# Designing a minibinder against glutaredoxin

The target is glutaredoxin from Actinomycetes.

Target sequence: MGEIVVYSADWCGDCRRAKAWFRENGVPFTEVDVEHDEVARERAVGIAGGRKNIPVVVLADGTVLVEPTNTQLASAIAVEG

Starting binder sequence: HLSPEEIIRRRRDKRERIDFILAQIISDISKVIKILKHGDLGDPPIRDEFIYLLEKIRDALIALRKVILSN

Computed backbone of the complex, before any changes:
């Protein structure tokens, strides 16, 4: 089971880009919809320190990335590895 | 079949969802404004016109957020 969690919404372009990067690189992740799940939305804001910015990516080691670029995702995954 | 409490909760949730989207849009516009002010993109008169238009849009969105939250 992948330990990476991506808080996202369908309208969010940055979310689609990050998920596409994970898929293209064979990195498994669990998607959590913040548009239709109020609890998940509040959790994502809490994880992001009060920021209402998505995607919020939680890595397996607990590292939190808010609105990461693909370069930042690549760097974070390379450190895991 | 919805209780009055559930109707109120759904209306609040809808406002919070809209506010969440607006916050993201305002953040993105602010990032573009910062890039334009920091970088060497475009000719200064054209760049300044873009900054003015983006600030105007951002300010209108901030006003819209206030209207939504006041309900």
């Amino acid at each position: 089971m992948g330990e990476i969690v991506v808080y996202s919404a369908d309208w969010c372009g940055d979310c689609r880009r990050a998920k596409a990067w994970f898929r293209e690189n064979g990195v498994p992740f669990t998607e959590v919809d913040v548009e239709h799940d109020e609890v998940a939305r509040e959790r994502a804001v809490g994880i992001a320190g009060g920021r209402k910015n998505i995607p919020v990516v939680v890595l397996a080691d607990g590292t939190v990335l808010v609105e990461p670029t693909n370069t930042q995702l690549a760097s974070a995954i390379a450190v895991e590895g | 079949h919805l209780s009055p409490e559930e109707i109120i909760r759904r209306r609040r949730d809808k406002r919070e969802r809209i506010d969440f989207i607006l916050a993201q849009i305002i953040s993105d516009i602010s990032k573009v404004i910062k890039i334009l002010k920091h970088g060497d993109l475009g000719d200064p008169p054209i760049r300044d016109e873009f900054i003015y238009l983006l600030e105007k849009i951002r300010d209108a969105l901030i006003a819209l957020r206030k209207v939504i939250l006041s309900n």

All structures and binding outcomes here are computed rather than measured.

## 1. D13E, R17K, D19G and K31R

The mutations D13E, R17K, D19G and K31R, all in binder helix 1, are evaluated together, and the predicted effect on binding is unfavorable. The original residues form salt bridges with target R41, E35, K52 and E67, respectively. The variant cannot be placed reliably on the target, and no single mutation can be blamed. The starting design remains the current lead.

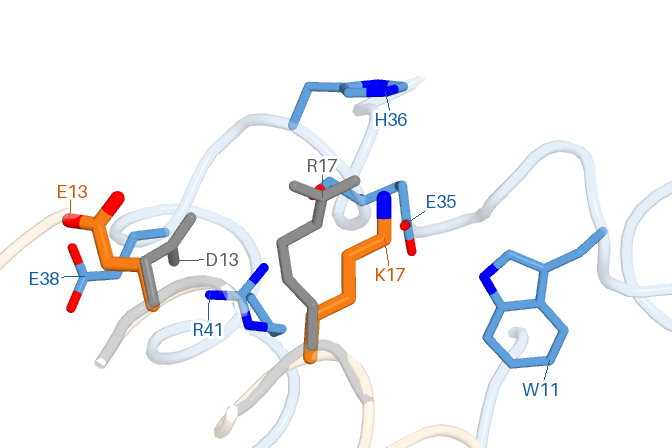
R17K and D13E, overlaid on the earlier pose near target E35, E38 and R41, with old side chains gray, new ones orange and target residues blue. Dashes in these pictures mark polar contacts in a single prediction; some don't hold up in repeat predictions, and the text doesn't count them.

## 2. I26R

I26R, in helix 1, makes the binder bind better in the prediction. Neither side chain keeps a contact with the target, so the benefit may be indirect. Elsewhere, binder Y52 gains hydrogen bonds to target G13 and D14, binder R65 no longer sits near the like charge of target K52, and binder F20 loses contact with target W11. This variant becomes the current lead.

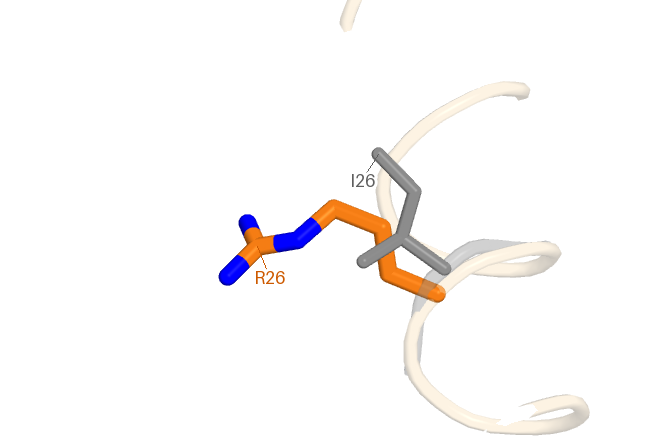
I26R, with no target residue close enough to be drawn.

## 3. R17A

Once R17A is made in helix 1, the modelled interaction is undermined. The arginine lies against target E35, forming a salt bridge and a hydrogen bond to its backbone, whereas alanine only grazes target R41. Binder D13 also loses its salt bridge to that R41. These losses probably outweigh some new packing elsewhere, and the binder keeps R17.

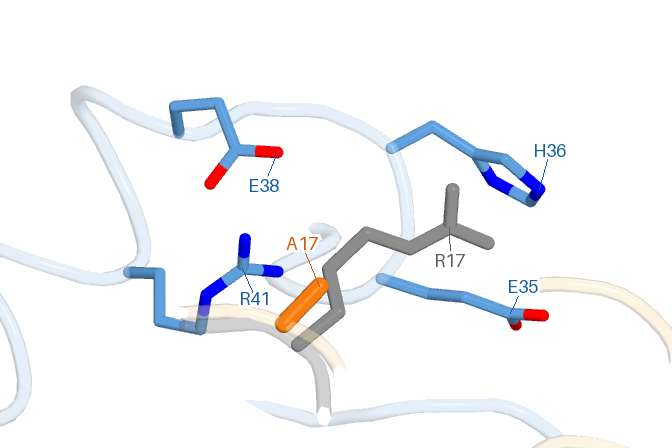
R17A beside target E35, H36, E38 and R41.

## 4. R9N

Next to the current lead, the R9N variant is predicted to bind about equally well. This helix 1 position gives up its salt bridge with target E38, but binder R12 takes over the pairing, which may compensate. The mutation is not kept.

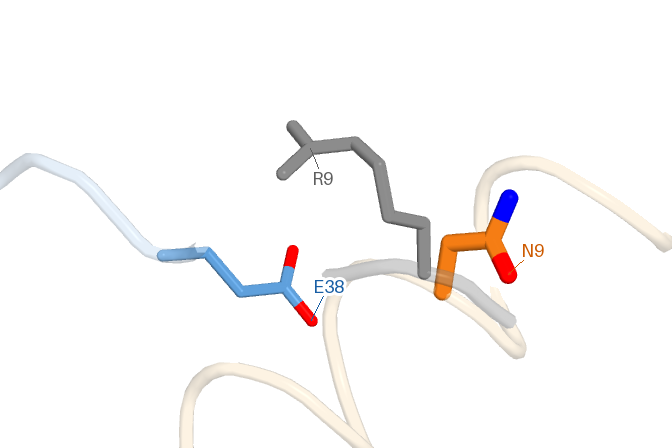
R9N near target E38.

## 5. R9E

The computed outcome of R9E is essentially no change in engagement of the target. The salt bridge with target E38 turns into a meeting of like charges, while binder F20 regains contact with target W11. Since both removal and reversal of the charge are tolerated, this bridge seems to contribute little. The current lead stands.

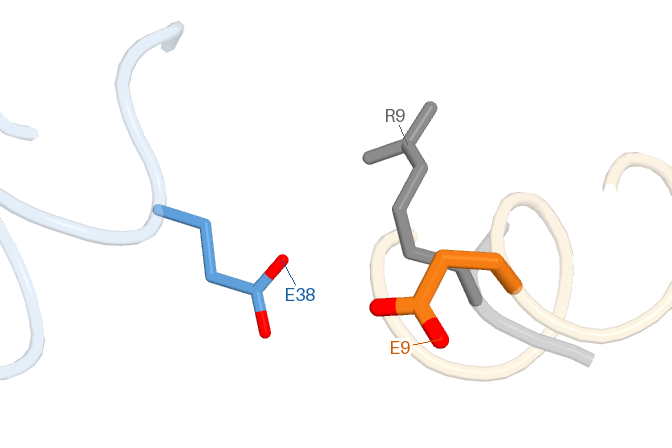
R9E near target E38.

## 6. E16K

E16K is evaluated for its effect on binding, and the prediction is neutral. In helix 1, a glutamate near the like charge of target E42 becomes a lysine that pairs with target E38 and E42. However, binder R9 loses its own bridge to E38, so the mutation may partly just redistribute charge pairs. It is not adopted here.

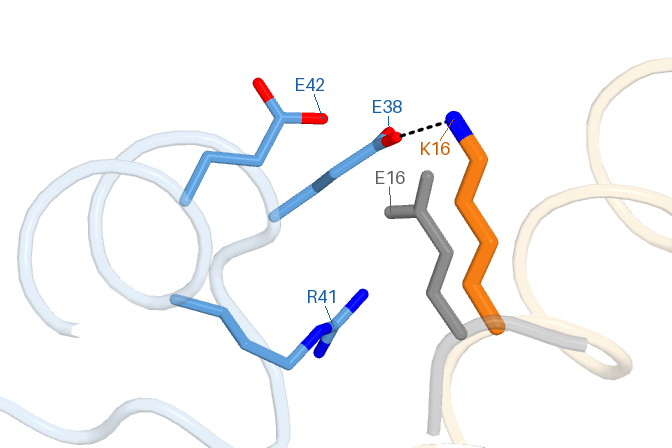
E16K with target E38, R41 and E42.

## 7. F20Q

With F20Q, the binder is expected to bind much as before. The phenylalanine, in helix 1, nestles among target V34, R41, V45, K52 and I54. Glutamine keeps only the packing against R41, but hydrogen-bonds to the backbone of K52. New hydrogen bonds from the backbone of binder A23 to target N53, and from binder S27 to target E67, may help offset the lost nonpolar contact. The current lead keeps F20.

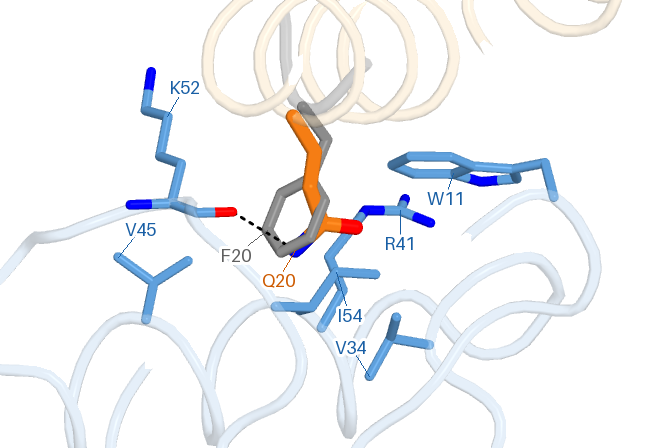
F20Q among target W11, V34, R41, V45, K52 and I54.

## 8. S27F

Once S27F is made in helix 1, the predicted interaction weakens. Serine lightly brushes target N53 and E67, and phenylalanine brushes only N53. A bulky nonpolar ring may suit this polar spot poorly, though such faint contacts do not establish the cause. The mutation is dropped.

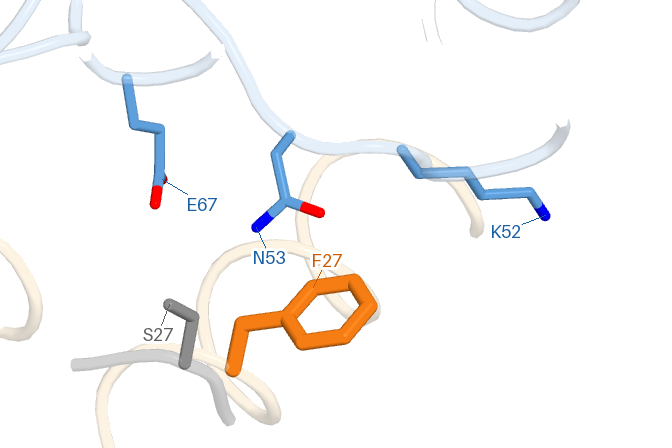
S27F near target K52, N53 and E67.

## 9. A60K

Compared with the current lead, the A60K variant binds about equally well in the model. Both side chains rest against target W11 from helix 2. Among other shifts, binder Q24 trades its hydrogen bond with target E67 for one with the backbone of target K52. The added charge finds no partner, and A60 stays.

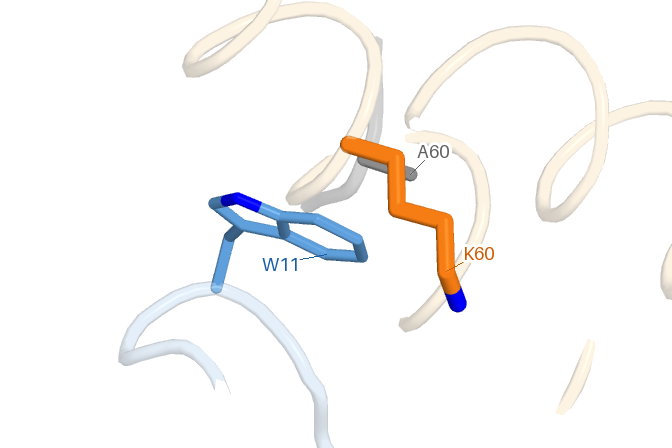
A60K beside target W11.

## 10. Y52H

The predicted outcome of Y52H, in helix 2, is an improvement in binding. Tyrosine hydrogen-bonds to the backbone of target G13 and D14 and to the D14 side chain, and leans on target R17. Histidine loses the backbone bonds but keeps the side-chain bond and fits against all three residues. The smaller polar ring may sit more snugly on this target helix. Binder F20 also regains target W11, and this variant becomes the current lead.

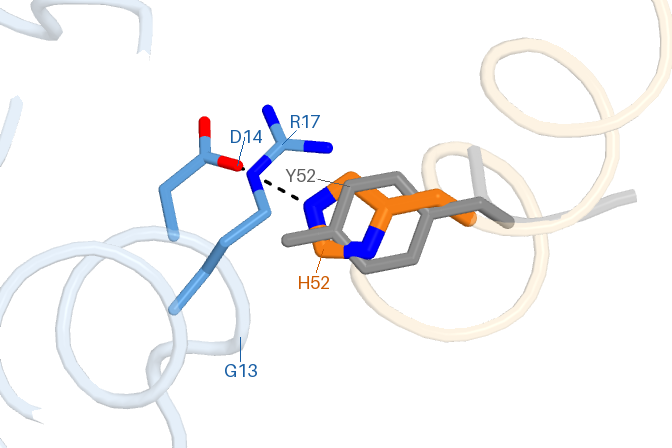
Y52H with target G13, D14 and R17.

## 11. K31A

K31A is assessed next, and the computed effect on binding is unfavorable. The lysine reaches from helix 1 to form a salt bridge with target E67, while alanine makes no lasting contact. Nothing else shifts, which suggests that this bridge matters more than the one made by binder R9. K31 is retained.

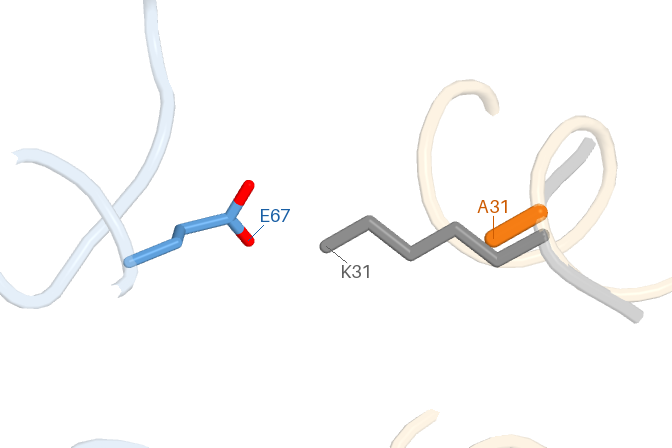
K31A near target E67.

## 12. F20E, I21N, K31H and A63N

Together, F20E, I21N and K31H in helix 1 and A63N in helix 2 make predicted binding far worse. In the current lead, F20, I21 and A63 all touch target W11, and K31 pairs with target E67. The variant has no dependable modelled placement. Surrounding the tryptophan with polar groups is plausibly costly, but the four effects cannot be separated. None is kept.

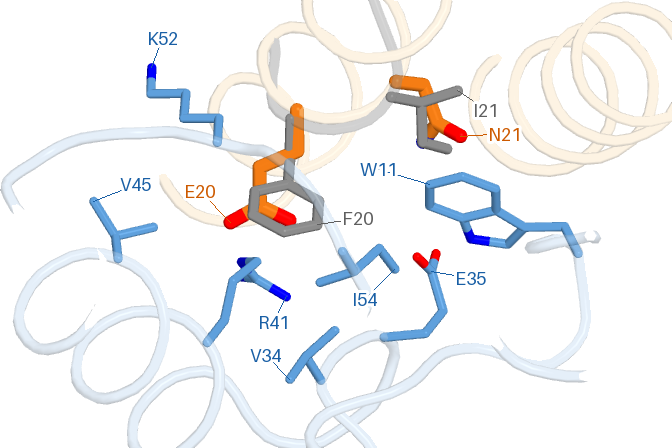
F20E and I21N, overlaid on the earlier pose near target W11, V34, V45 and I54.

## 13. F20W

Once F20W is made, the modelled interaction is severely undermined. Tryptophan still meets target R41, V45, K52 and I54 but loses W11 and V34. Further along helix 1, A23 loses contact with target K52, and Q24 and S27 lose hydrogen bonds to target I54 and N53. Since glutamine is tolerated here, the likely problem is excess bulk. F20 stays.

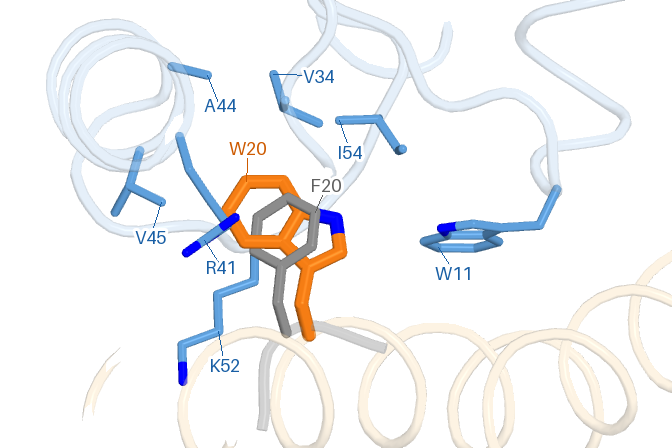
F20W among target W11, V34, R41, V45, K52 and I54.

## 14. I21V

Next to the current lead, the I21V variant is predicted to bind far worse. Both side chains touch target W11 from helix 1, so the contacts do not explain the large loss. Valine is one carbon smaller and may fill the space beside the ring less well. The current lead keeps I21.

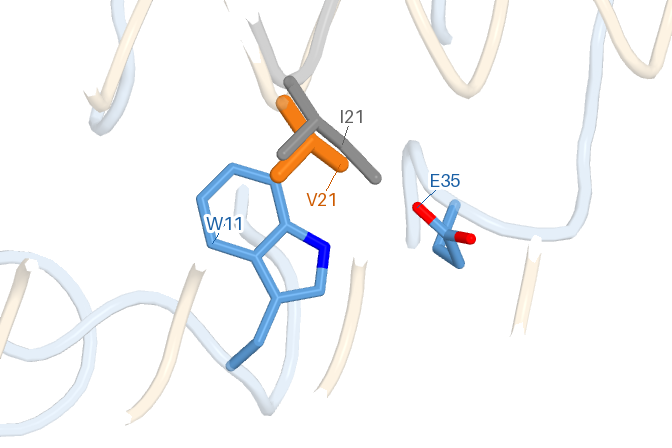
I21V beside target W11 and E35.

## 15. D13E

The computed outcome of D13E alone is improved engagement of the target. Both acids bridge from helix 1 to target R41 and lie near the like charge of target E38, but the longer glutamate also packs against E38. Binder R17 gains packing against target E35, while binder S27 loses its hydrogen bond to target N53. The extra reach probably helps, and this variant becomes the current lead. D13E is also part of variant 1, so an unfavorable group can contain a mutation that is useful in another setting.

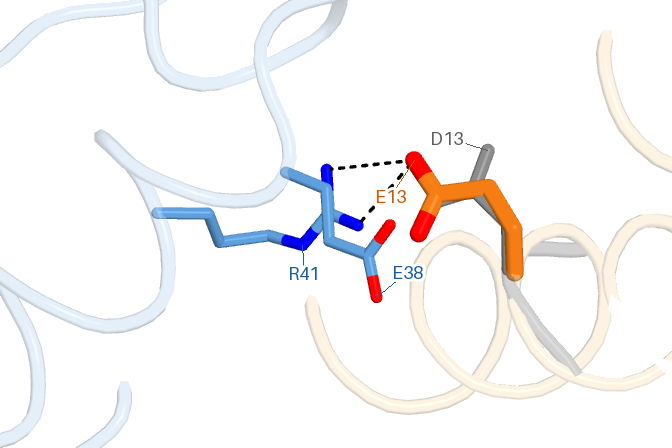
D13E with target E38 and R41.

## 16. E16D, R17K, D19Y and Q24Y

E16D, R17K, D19Y and Q24Y are evaluated together in helix 1, and the prediction is strongly unfavorable. Beforehand, binder Q24 touches target W11 and hydrogen-bonds to target E67 and the I54 backbone, while binder R17 holds target E35. Binder E16 faces like charges, and D19 only grazes target K52. The variant has no trustworthy pose, so disruption at positions 17 and 24 is only a plausible explanation. The current lead stands.

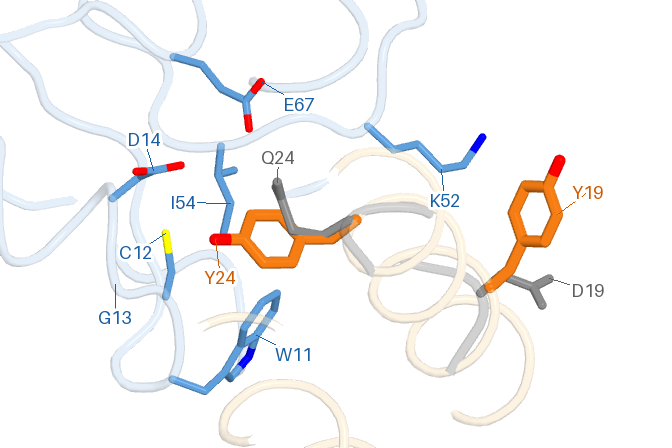
Q24Y and D19Y near target W11, D14, K52, I54 and E67.

## 17. R47L

R47L, in helix 2, makes no appreciable difference to predicted binding. Neither side chain holds a contact with the target, which probably explains the tolerance, and the only change is that binder H52 settles against target D14. The mutation is not carried forward.

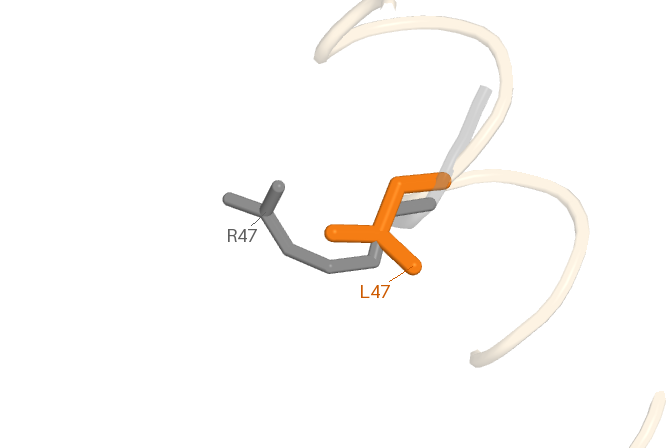
R47L, with no target residue near enough to show.

## 18. E16K, A23Y, S30G and I46T

Once E16K, A23Y and S30G are made in helix 1 and I46T in helix 2, the predicted interaction is strengthened. Binder K16 replaces repulsion near target E38 and E42 with a salt bridge to E42. Binder Y23 spreads across target loop residues R51, K52 and N53, where alanine reaches only K52. Positions 30 and 46 have no stable target contact before or after. Binder D19 and S27 also recover their bonds to target K52 and N53.

The tyrosine is a tempting explanation, since E16K alone is neutral in an earlier lead, but no variant isolates it. All four mutations are kept.

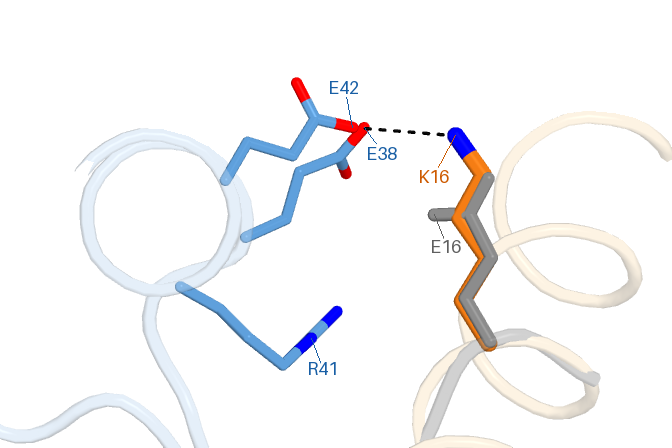
E16K with target E38, R41 and E42.

## The final design and what the target wants

Variant 18 is the best design overall and is predicted to bind far better than the start, with a confidently modelled interface. It carries D13E, E16K, A23Y, I26R, S30G, I46T and Y52H.

Final binder sequence: HLSPEEIIRRRREKRKRIDFILYQIRSDIGKVIKILKHGDLGDPPTRDEFIHLLEKIRDALIALRKVILSN

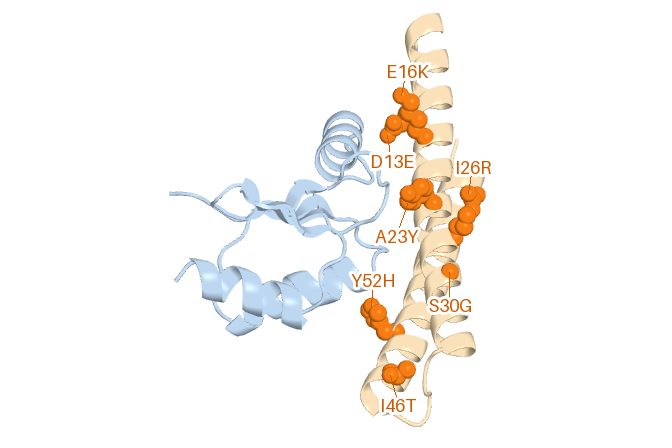
The final complex, with the target pale blue, the binder pale orange and side chains that differ from the start as orange spheres.

The predictions favor a closely fitted nonpolar patch around target W11, supplied by binder F20, I21, A60 and A63, with Q24 adding hydrogen bonds. Position 21 prefers isoleucine to valine. Position 20 accepts phenylalanine or glutamine, and position 60 tolerates lysine.

Around this patch, they favor complementary charges: glutamate at binder position 13 for target R41, arginine at 17 for target E35, and lysine at 31 for target E67. Histidine at 52 suits target G13, D14 and R17. Binder K16 and Y23 are favored as part of a group, R26 appears to help indirectly, and the charge at position 9 matters little.

The predictions argue against oversized rings, such as tryptophan at binder position 20 or phenylalanine at 27, against trimming binder R17, I21 or K31, and against replacing several central contact residues at once.